# Editing a nanobody against a PqqD family protein

A tryptophan, set in a helix one turn from a tyrosine, was the landmark of the site on this target, a PqqD family protein from the FCB group. Nearby lay a strand and a helical surface dotted with acidic residues. All structures and binding effects described here were computed, and none was measured.

Target sequence: MKPKSNLRLRKIGRQYMIVNTRQENVDLSDVFTLNETAAGLWQQMIQGTTAPEELADWLCEIYEVDRETALQDVKKQLAQWKAYGLID

Starting nanobody: EVQLVESGGGLVQAGGSLRLFCAASGFRVIFFDMAWLRQAPGKRREWVATISSDGSTNYADSVKDRFTISRDNAKNTVSLQMNSLKPEDTAIYFCARGAMFRRSRYYPEYDYWGQGTQVTVSS

The two are predicted to dock like this:
Amino acid sequence: MKPKSNLRLRKIGRQYMIVNTRQENVDLSDVFTLNETAAGLWQQMIQGTTAPEELADWLCEIYEVDRETALQDVKKQLAQWKAYGLID
Amino acid sequence: EVQLVESGGGLVQAGGSLRLFCAASGFRVIFFDMAWLRQAPGKRREWVATISSDGSTNYADSVKDRFTISRDNAKNTVSLQMNSLKPEDTAIYFCARGAMFRRSRYYPEYDYWGQGTQVTVSS
Repeated sequence: MKPKSNLRLRKIGRQYMIVNTRQENVDLSDVFTLNETAAGLWQQMIQGTTAPEELADWLCEIYEVDRETALQDVKKQLAQWKAYGLID
Repeated sequence: EVQLVESGGGLVQAGGSLRLFCAASGFRVIFFDMAWLRQAPGKRREWVATISSDGSTNYADSVKDRFTISRDNAKNTVSLQMNSLKPEDTAIYFCARGAMFRRSRYYPEYDYWGQGTQVTVSS
């Protein structure tokens, strides 16, 4: 499970957007936005950390949260990204 | 399952204060943007305040400098301190969770809502 290689994260103000780098013409019909937590997860996946358990461990390093709840939030987010075709 | 439960509403005189609470379960509030919205009788639901996942806050102009949104990670709650209340603040107040990720073309900005708590400000 990994981000598609043609997708890149861009910061616009305080929000993040996923953009497609293979398109010479911008697809104006679809823009995805991420908050800072989701952007952090995406960046970890780009760097090679893609197992849900490892992503949850990473969140627990940054926040004072229980691993079980962090893992559930990670799994829900990954399922959503898969459903939109953003990760393999 | 994700749940949001609001509390702290009630009847208060104009100029008074109330503090609303939103108890969250099934997720960690600190990972999400959390918001308060309100709906007065016969009106559309309007945004009141947001606390973003990074901790920054933002407010509707009508409540700026009177309301303060905050969160408590240990209790997994979001709060709304409401000061200098006016009769036009009378509404049902809803706690809502902003998605970590959304497709900007499609609109709900919020994926889960509480059932609301009534705030009534008498003149």

Residues are numbered sequentially along each chain. In the starting model, the binder's CDR3 ran along target residues S29 to N35 and reached that tryptophan, W81. CDR1 lay against target Y63, V65 and D73, and CDR2 near target R14, N35 and E36. Each step edited the baseline, meaning the best design so far, and was compared with it.

## Step 1: R102→L

R102→L in CDR3 was predicted to weaken binding greatly. The arginine had shared a backbone hydrogen bond with target T33, and the variant could not be placed reliably. Leucine has the same backbone groups, so that bond alone did not explain the result.

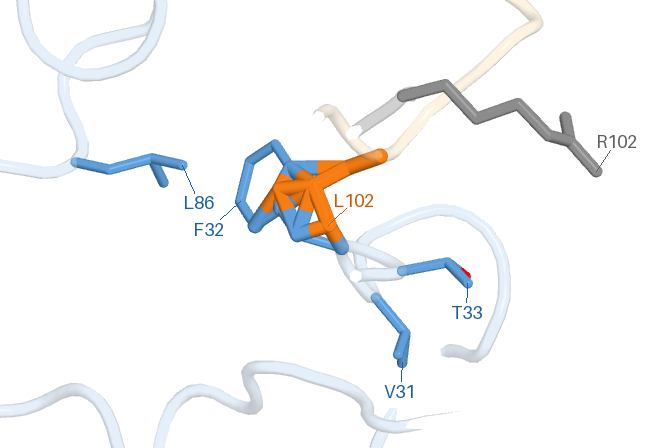
R102→L near target V31, F32 and T33, with the old side chain gray, the new one orange and target residues blue. The close-ups each come from a single predicted structure, whose polar contacts are dashed; the description keeps to bonds found in a majority of the models.

## Step 2: M100→E

The predicted effect of M100→E in CDR3 was strongly negative. Methionine had rested against target N35, T37, A38 and Q77, with a backbone hydrogen bond to N35. No trustworthy pose emerged for glutamate, perhaps because stripping water from a charged group to fit this spot would be costly.

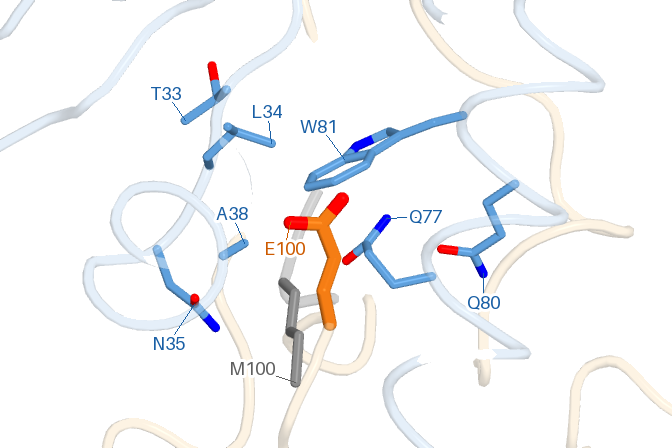
M100→E among target L34, N35, A38, Q77 and W81.

## Step 3: S52→Y

S52→Y in CDR2 was predicted to strengthen binding. Serine had made no lasting contact, whereas tyrosine reached target R14. An aromatic ring offers a broad face for an arginine to lie against, which plausibly accounted for the gain. The edit joined the baseline.

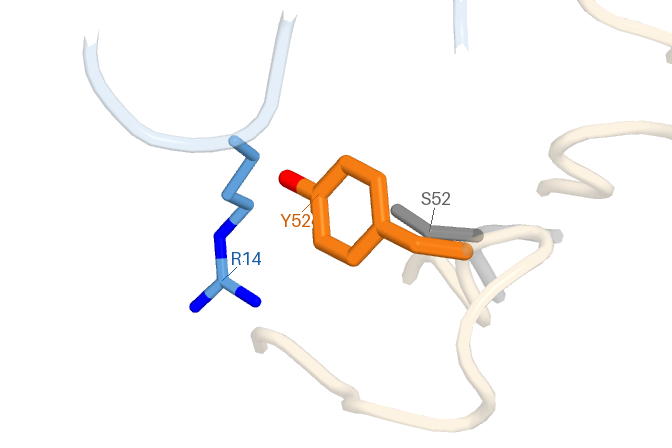
S52→Y beside target R14.

## Step 4: F31→S

In CDR1, F31→S was predicted to be highly damaging. The ring had nestled among target T37, L59, Y63, V65, A70 and D73, while its backbone bonded to N35 and T37. Serine touched only Y63, probably leaving this largely nonpolar hollow unfilled. Binder R28 also lost contacts, and a new salt bridge from binder R97 to target D73 did not compensate.

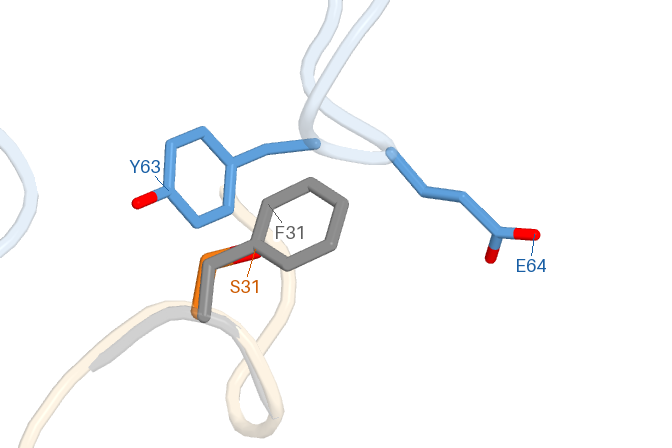
F31→S near target Y63 and E64, with the old binder laid onto the new pose.

## Step 5: F101→W

With F101→W in CDR3, the nanobody was predicted to bind far worse. Phenylalanine had occupied a pocket formed by target F32, L34, Q77, Q80, W81, Y84 and L86. Tryptophan kept most of these and hydrogen-bonded to Q80, but lost Q77, while binder R28 and S53 lost polar contacts. The larger ring may have disturbed how the binder sat.

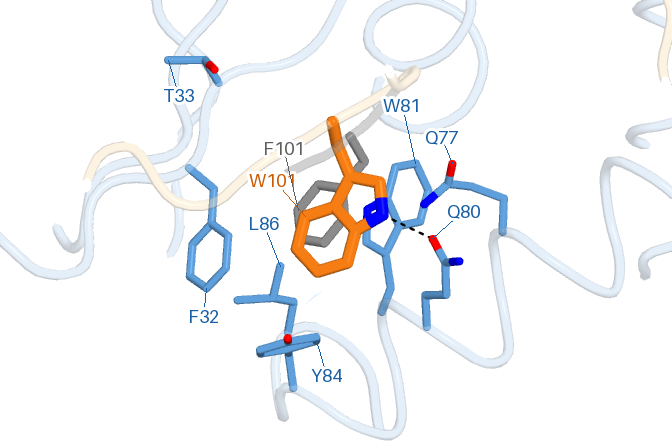
F101→W among target F32, Q77, Q80, W81 and Y84.

## Step 6: D33→S

D33→S in CDR1 was predicted to diminish binding. Aspartate had only grazed target N35, and serine made no consistent contact. Binder R28 lost its bonds to target D66 and D73, and binder S53 its bond to N35, suggesting that the aspartate helped indirectly to position the loops.

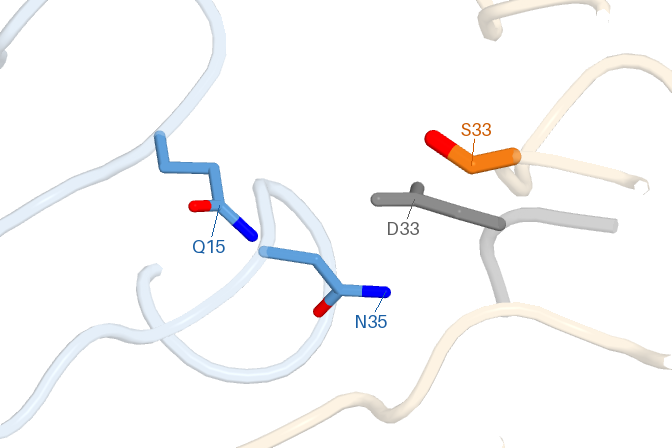
D33→S near target Q15 and N35.

## Step 7: S53→L

S53→L in CDR2 had a negative predicted effect. Serine had hydrogen-bonded to target N35 and the backbone of E36. Leucine leaned on the same residues but had no hydroxyl, and nonpolar contact seemed a poor substitute on this polar patch.

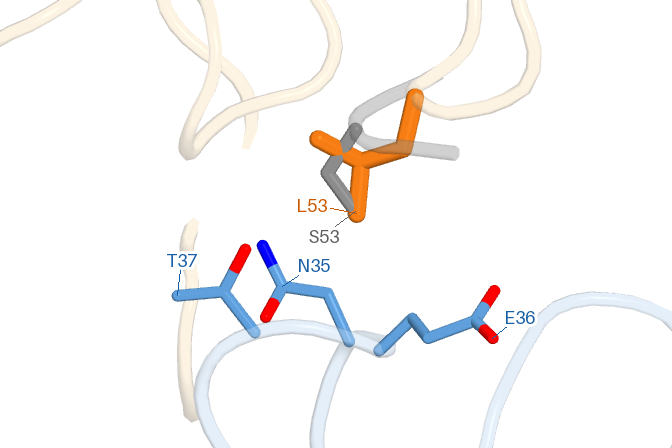
S53→L beside target N35, E36 and T37.

## Step 8: D33→T

D33→T was predicted to weaken binding sharply. The faint contact with target N35 disappeared, the binder shifted, and its R28 left target V65, D66 and T69 for E64. Both replacements thus hinted at a supporting role for the aspartate, though its direct contacts did not explain so large a loss.

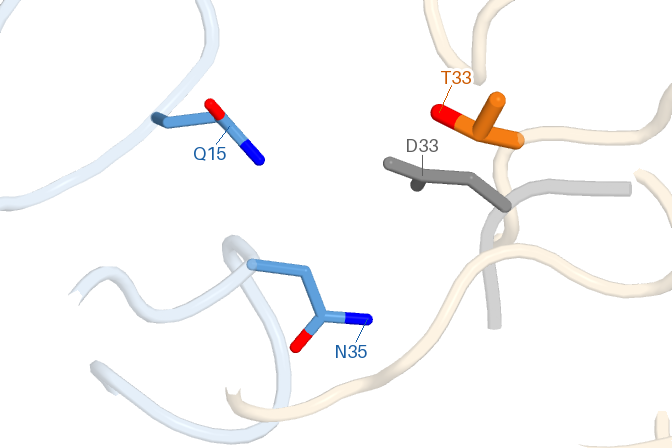
D33→T near target Q15 and N35.

## Step 9: Y107→D

Y107→D in CDR3 was predicted to be advantageous. Tyrosine had hydrogen-bonded to target Y84, whereas aspartate merely brushed Q80 and Y84, so the contacts offered no clear reason for the gain. The baseline now carried S52→Y/Y107→D.

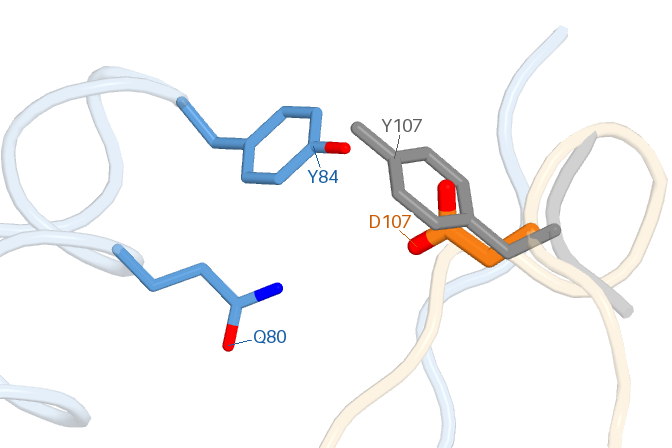
Y107→D near target Q80 and Y84.

## Step 10: S56→W

S56→W in CDR2 was predicted to be tolerated, with no clear change. A hydrogen bond to target R14 gave way to ring contact with the same arginine, apparently an even trade. Serine stayed in the baseline.

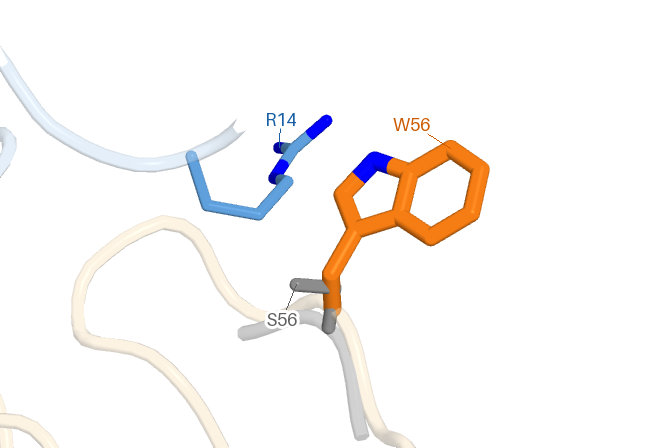
S56→W beside target R14.

## Step 11: F101→P

F101→P was predicted to diminish binding severely, and the variant's placement was uncertain. Proline probably could not fill the pocket between target F32 and W81 as phenylalanine had. It may also have bent the loop where binder M100 and R102 made their backbone bonds.

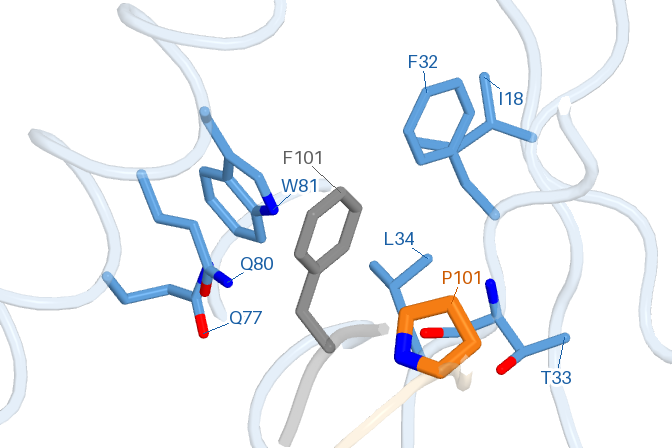
F101→P near target F32, L34 and W81, with the variant laid onto the earlier design's pose.

## Step 12: R28→T

R28→T in CDR1 was predicted to boost binding greatly. Threonine gave up arginine's salt bridge with target D66 and contact with T69, but kept the V65 contact and the backbone bond to D73. It added another hydrogen bond to D73, and binder I30 now reached target V65. A short polar side chain may have let the loop settle more snugly, outweighing the salt bridge. The edit was carried forward.

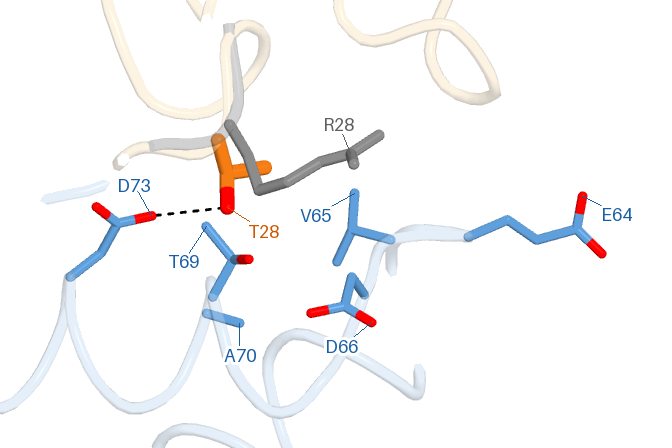
R28→T among target V65, D66, T69 and D73.

## Step 13: R102→S

The predicted effect of R102→S was neutral, and the edit was not kept. Serine preserved the backbone bond with target T33 and added a hydrogen bond to that residue. Given leucine's result on an earlier baseline, polarity may have mattered more here than charge or length.

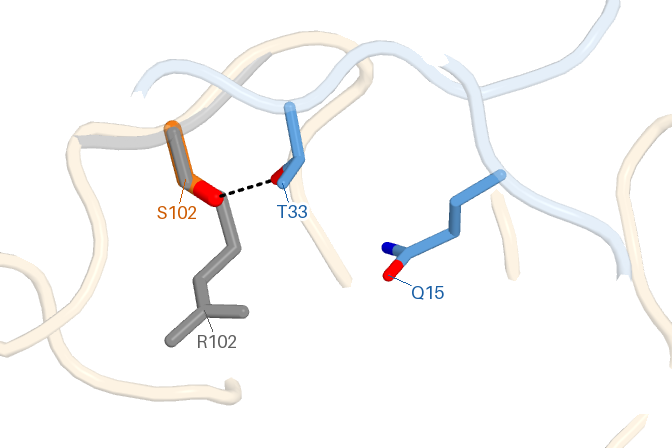
R102→S near target Q15 and T33.

## Step 14: Y106→D

Y106→D in CDR3 was predicted to leave binding about the same. Tyrosine had scarcely reached target D30, and aspartate put a like charge near it. Water may have screened the repulsion at this edge of the interface. The baseline was unchanged.

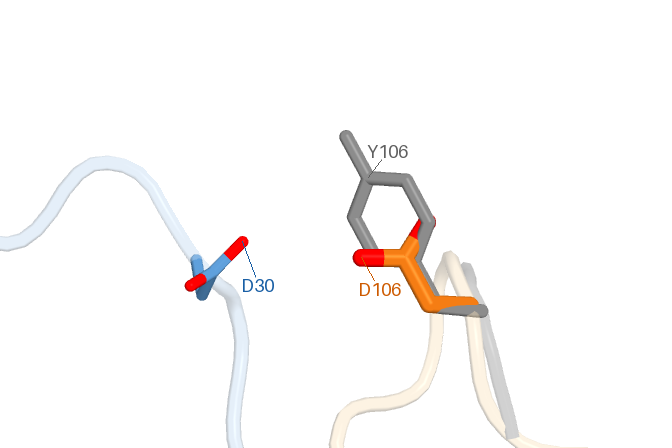
Y106→D beside target D30.

## Step 15: F101→V

The F101→V variant was predicted to bind worse. Valine still met target F32, L34, W81 and Y84, but no longer Q77, Q80 or L86. It appeared to have suitable nonpolar chemistry but too little volume for the pocket.

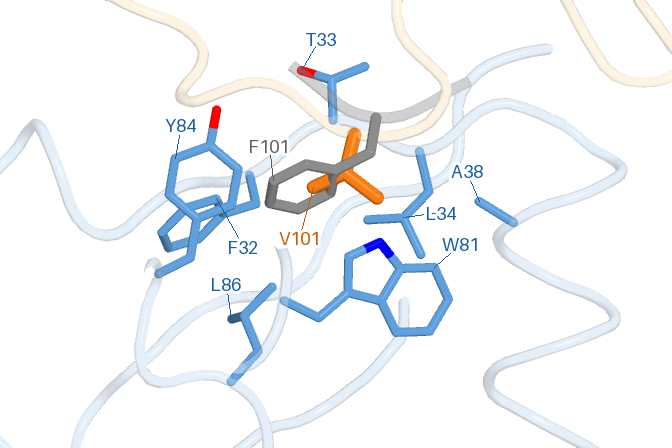
F101→V among target F32, L34, W81, Y84 and L86.

## Step 16: D54→Y

D54→Y in CDR2 was predicted to be damaging. Tyrosine stayed against target E36 and removed the like-charge pairing there. However, binder S53 lost its hydrogen bonds to target N35 and E36, and binder S56 its bond to R14. Those losses likely outweighed any electrostatic relief.

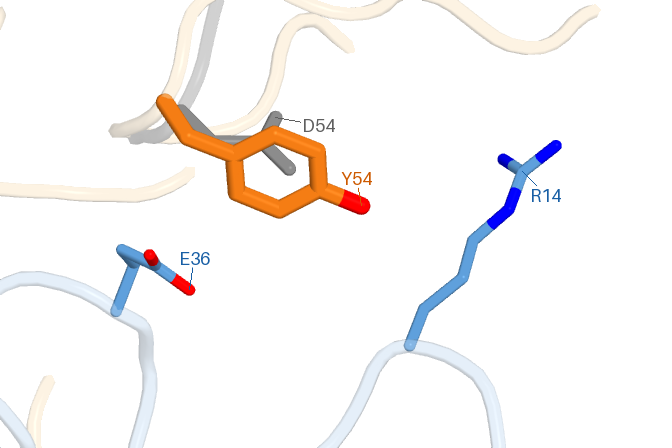
D54→Y near target R14 and E36.

## Step 17: F101→Y

For F101→Y, the predicted effect was strongly negative. Tyrosine kept target F32, Q77, W81 and Y84 but lost L34, Q80 and L86, and binder S53 again lost its bond to target N35. The added hydroxyl presumably kept the ring from seating in a close-fitting, mostly nonpolar space.

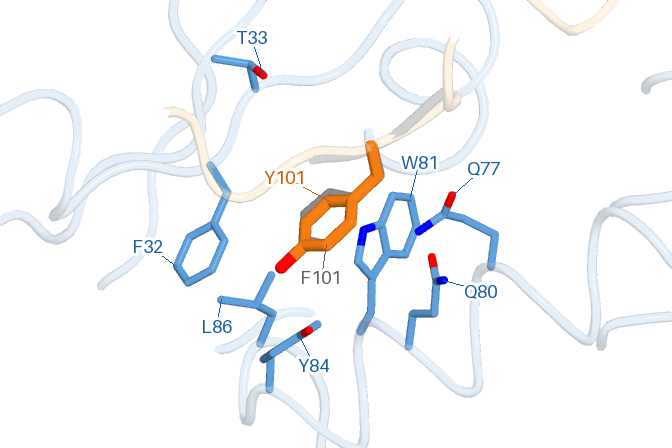
F101→Y among target F32, Q77, W81, Y84 and L86.

## Step 18: G26→T

G26→T in CDR1 was predicted to make little difference and was not adopted. Glycine and threonine both only skimmed target T69, D73 and K76, consistent with a position on the rim of the site.

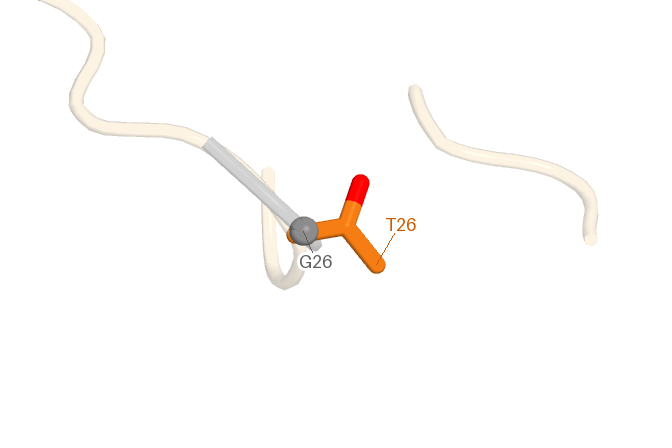
G26→T, with no target residue close enough to be drawn.

## The final design

The best design, reached in step 12, carried R28→T/S52→Y/Y107→D. It was predicted to bind far better than the starting nanobody, and its interface was modelled with confidence.

Final nanobody: EVQLVESGGGLVQAGGSLRLFCAASGFTVIFFDMAWLRQAPGKRREWVATIYSDGSTNYADSVKDRFTISRDNAKNTVSLQMNSLKPEDTAIYFCARGAMFRRSRYDPEYDYWGQGTQVTVSS

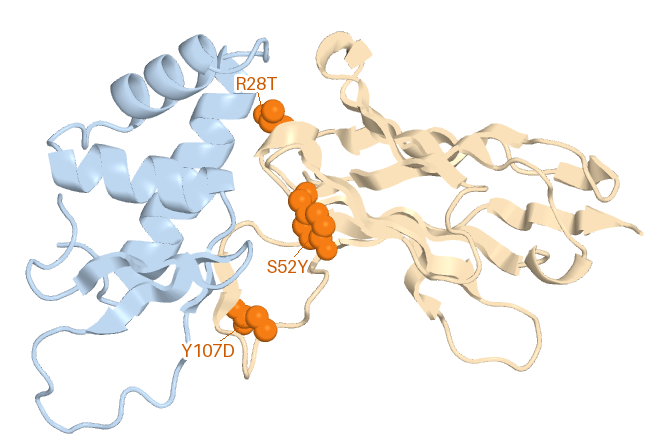
The whole final complex, with the target pale blue, the binder pale orange and side chains that differ from the start as orange spheres.

## What this target wants from a binder

The predictions favored three nonpolar anchors on the binder: F31 in the hollow by target L59, Y63 and V65, M100 against target A38 and Q77, and F101 in the pocket by target F32, W81 and Y84. Phenylalanine outperformed every alternative tried at 101. Around it, binder residues 100, 102 and 104 paired their backbones with target N35, T33 and V31, and either arginine or serine served at 102.

Beyond the anchors, the models preferred a short hydrogen-bonding threonine at binder position 28 facing target D73, an aromatic tyrosine at 52 against target R14, and a small polar serine at 53 beside target N35 and E36. They also favored aspartate at binder positions 33, 54 and 107, for reasons those residues' own contacts did not reveal. Binder positions 26, 56 and 106 each accepted the one replacement tried.

The predictions argued against shrinking the binder's anchor at 31, putting an acid at 100, resizing or adding polarity to the ring at 101, and placing leucine at 53 or 102. They also cautioned against judging an edit by one interaction, since removing a repulsion or adding a hydrogen bond could accompany weaker predicted binding when other contacts were lost.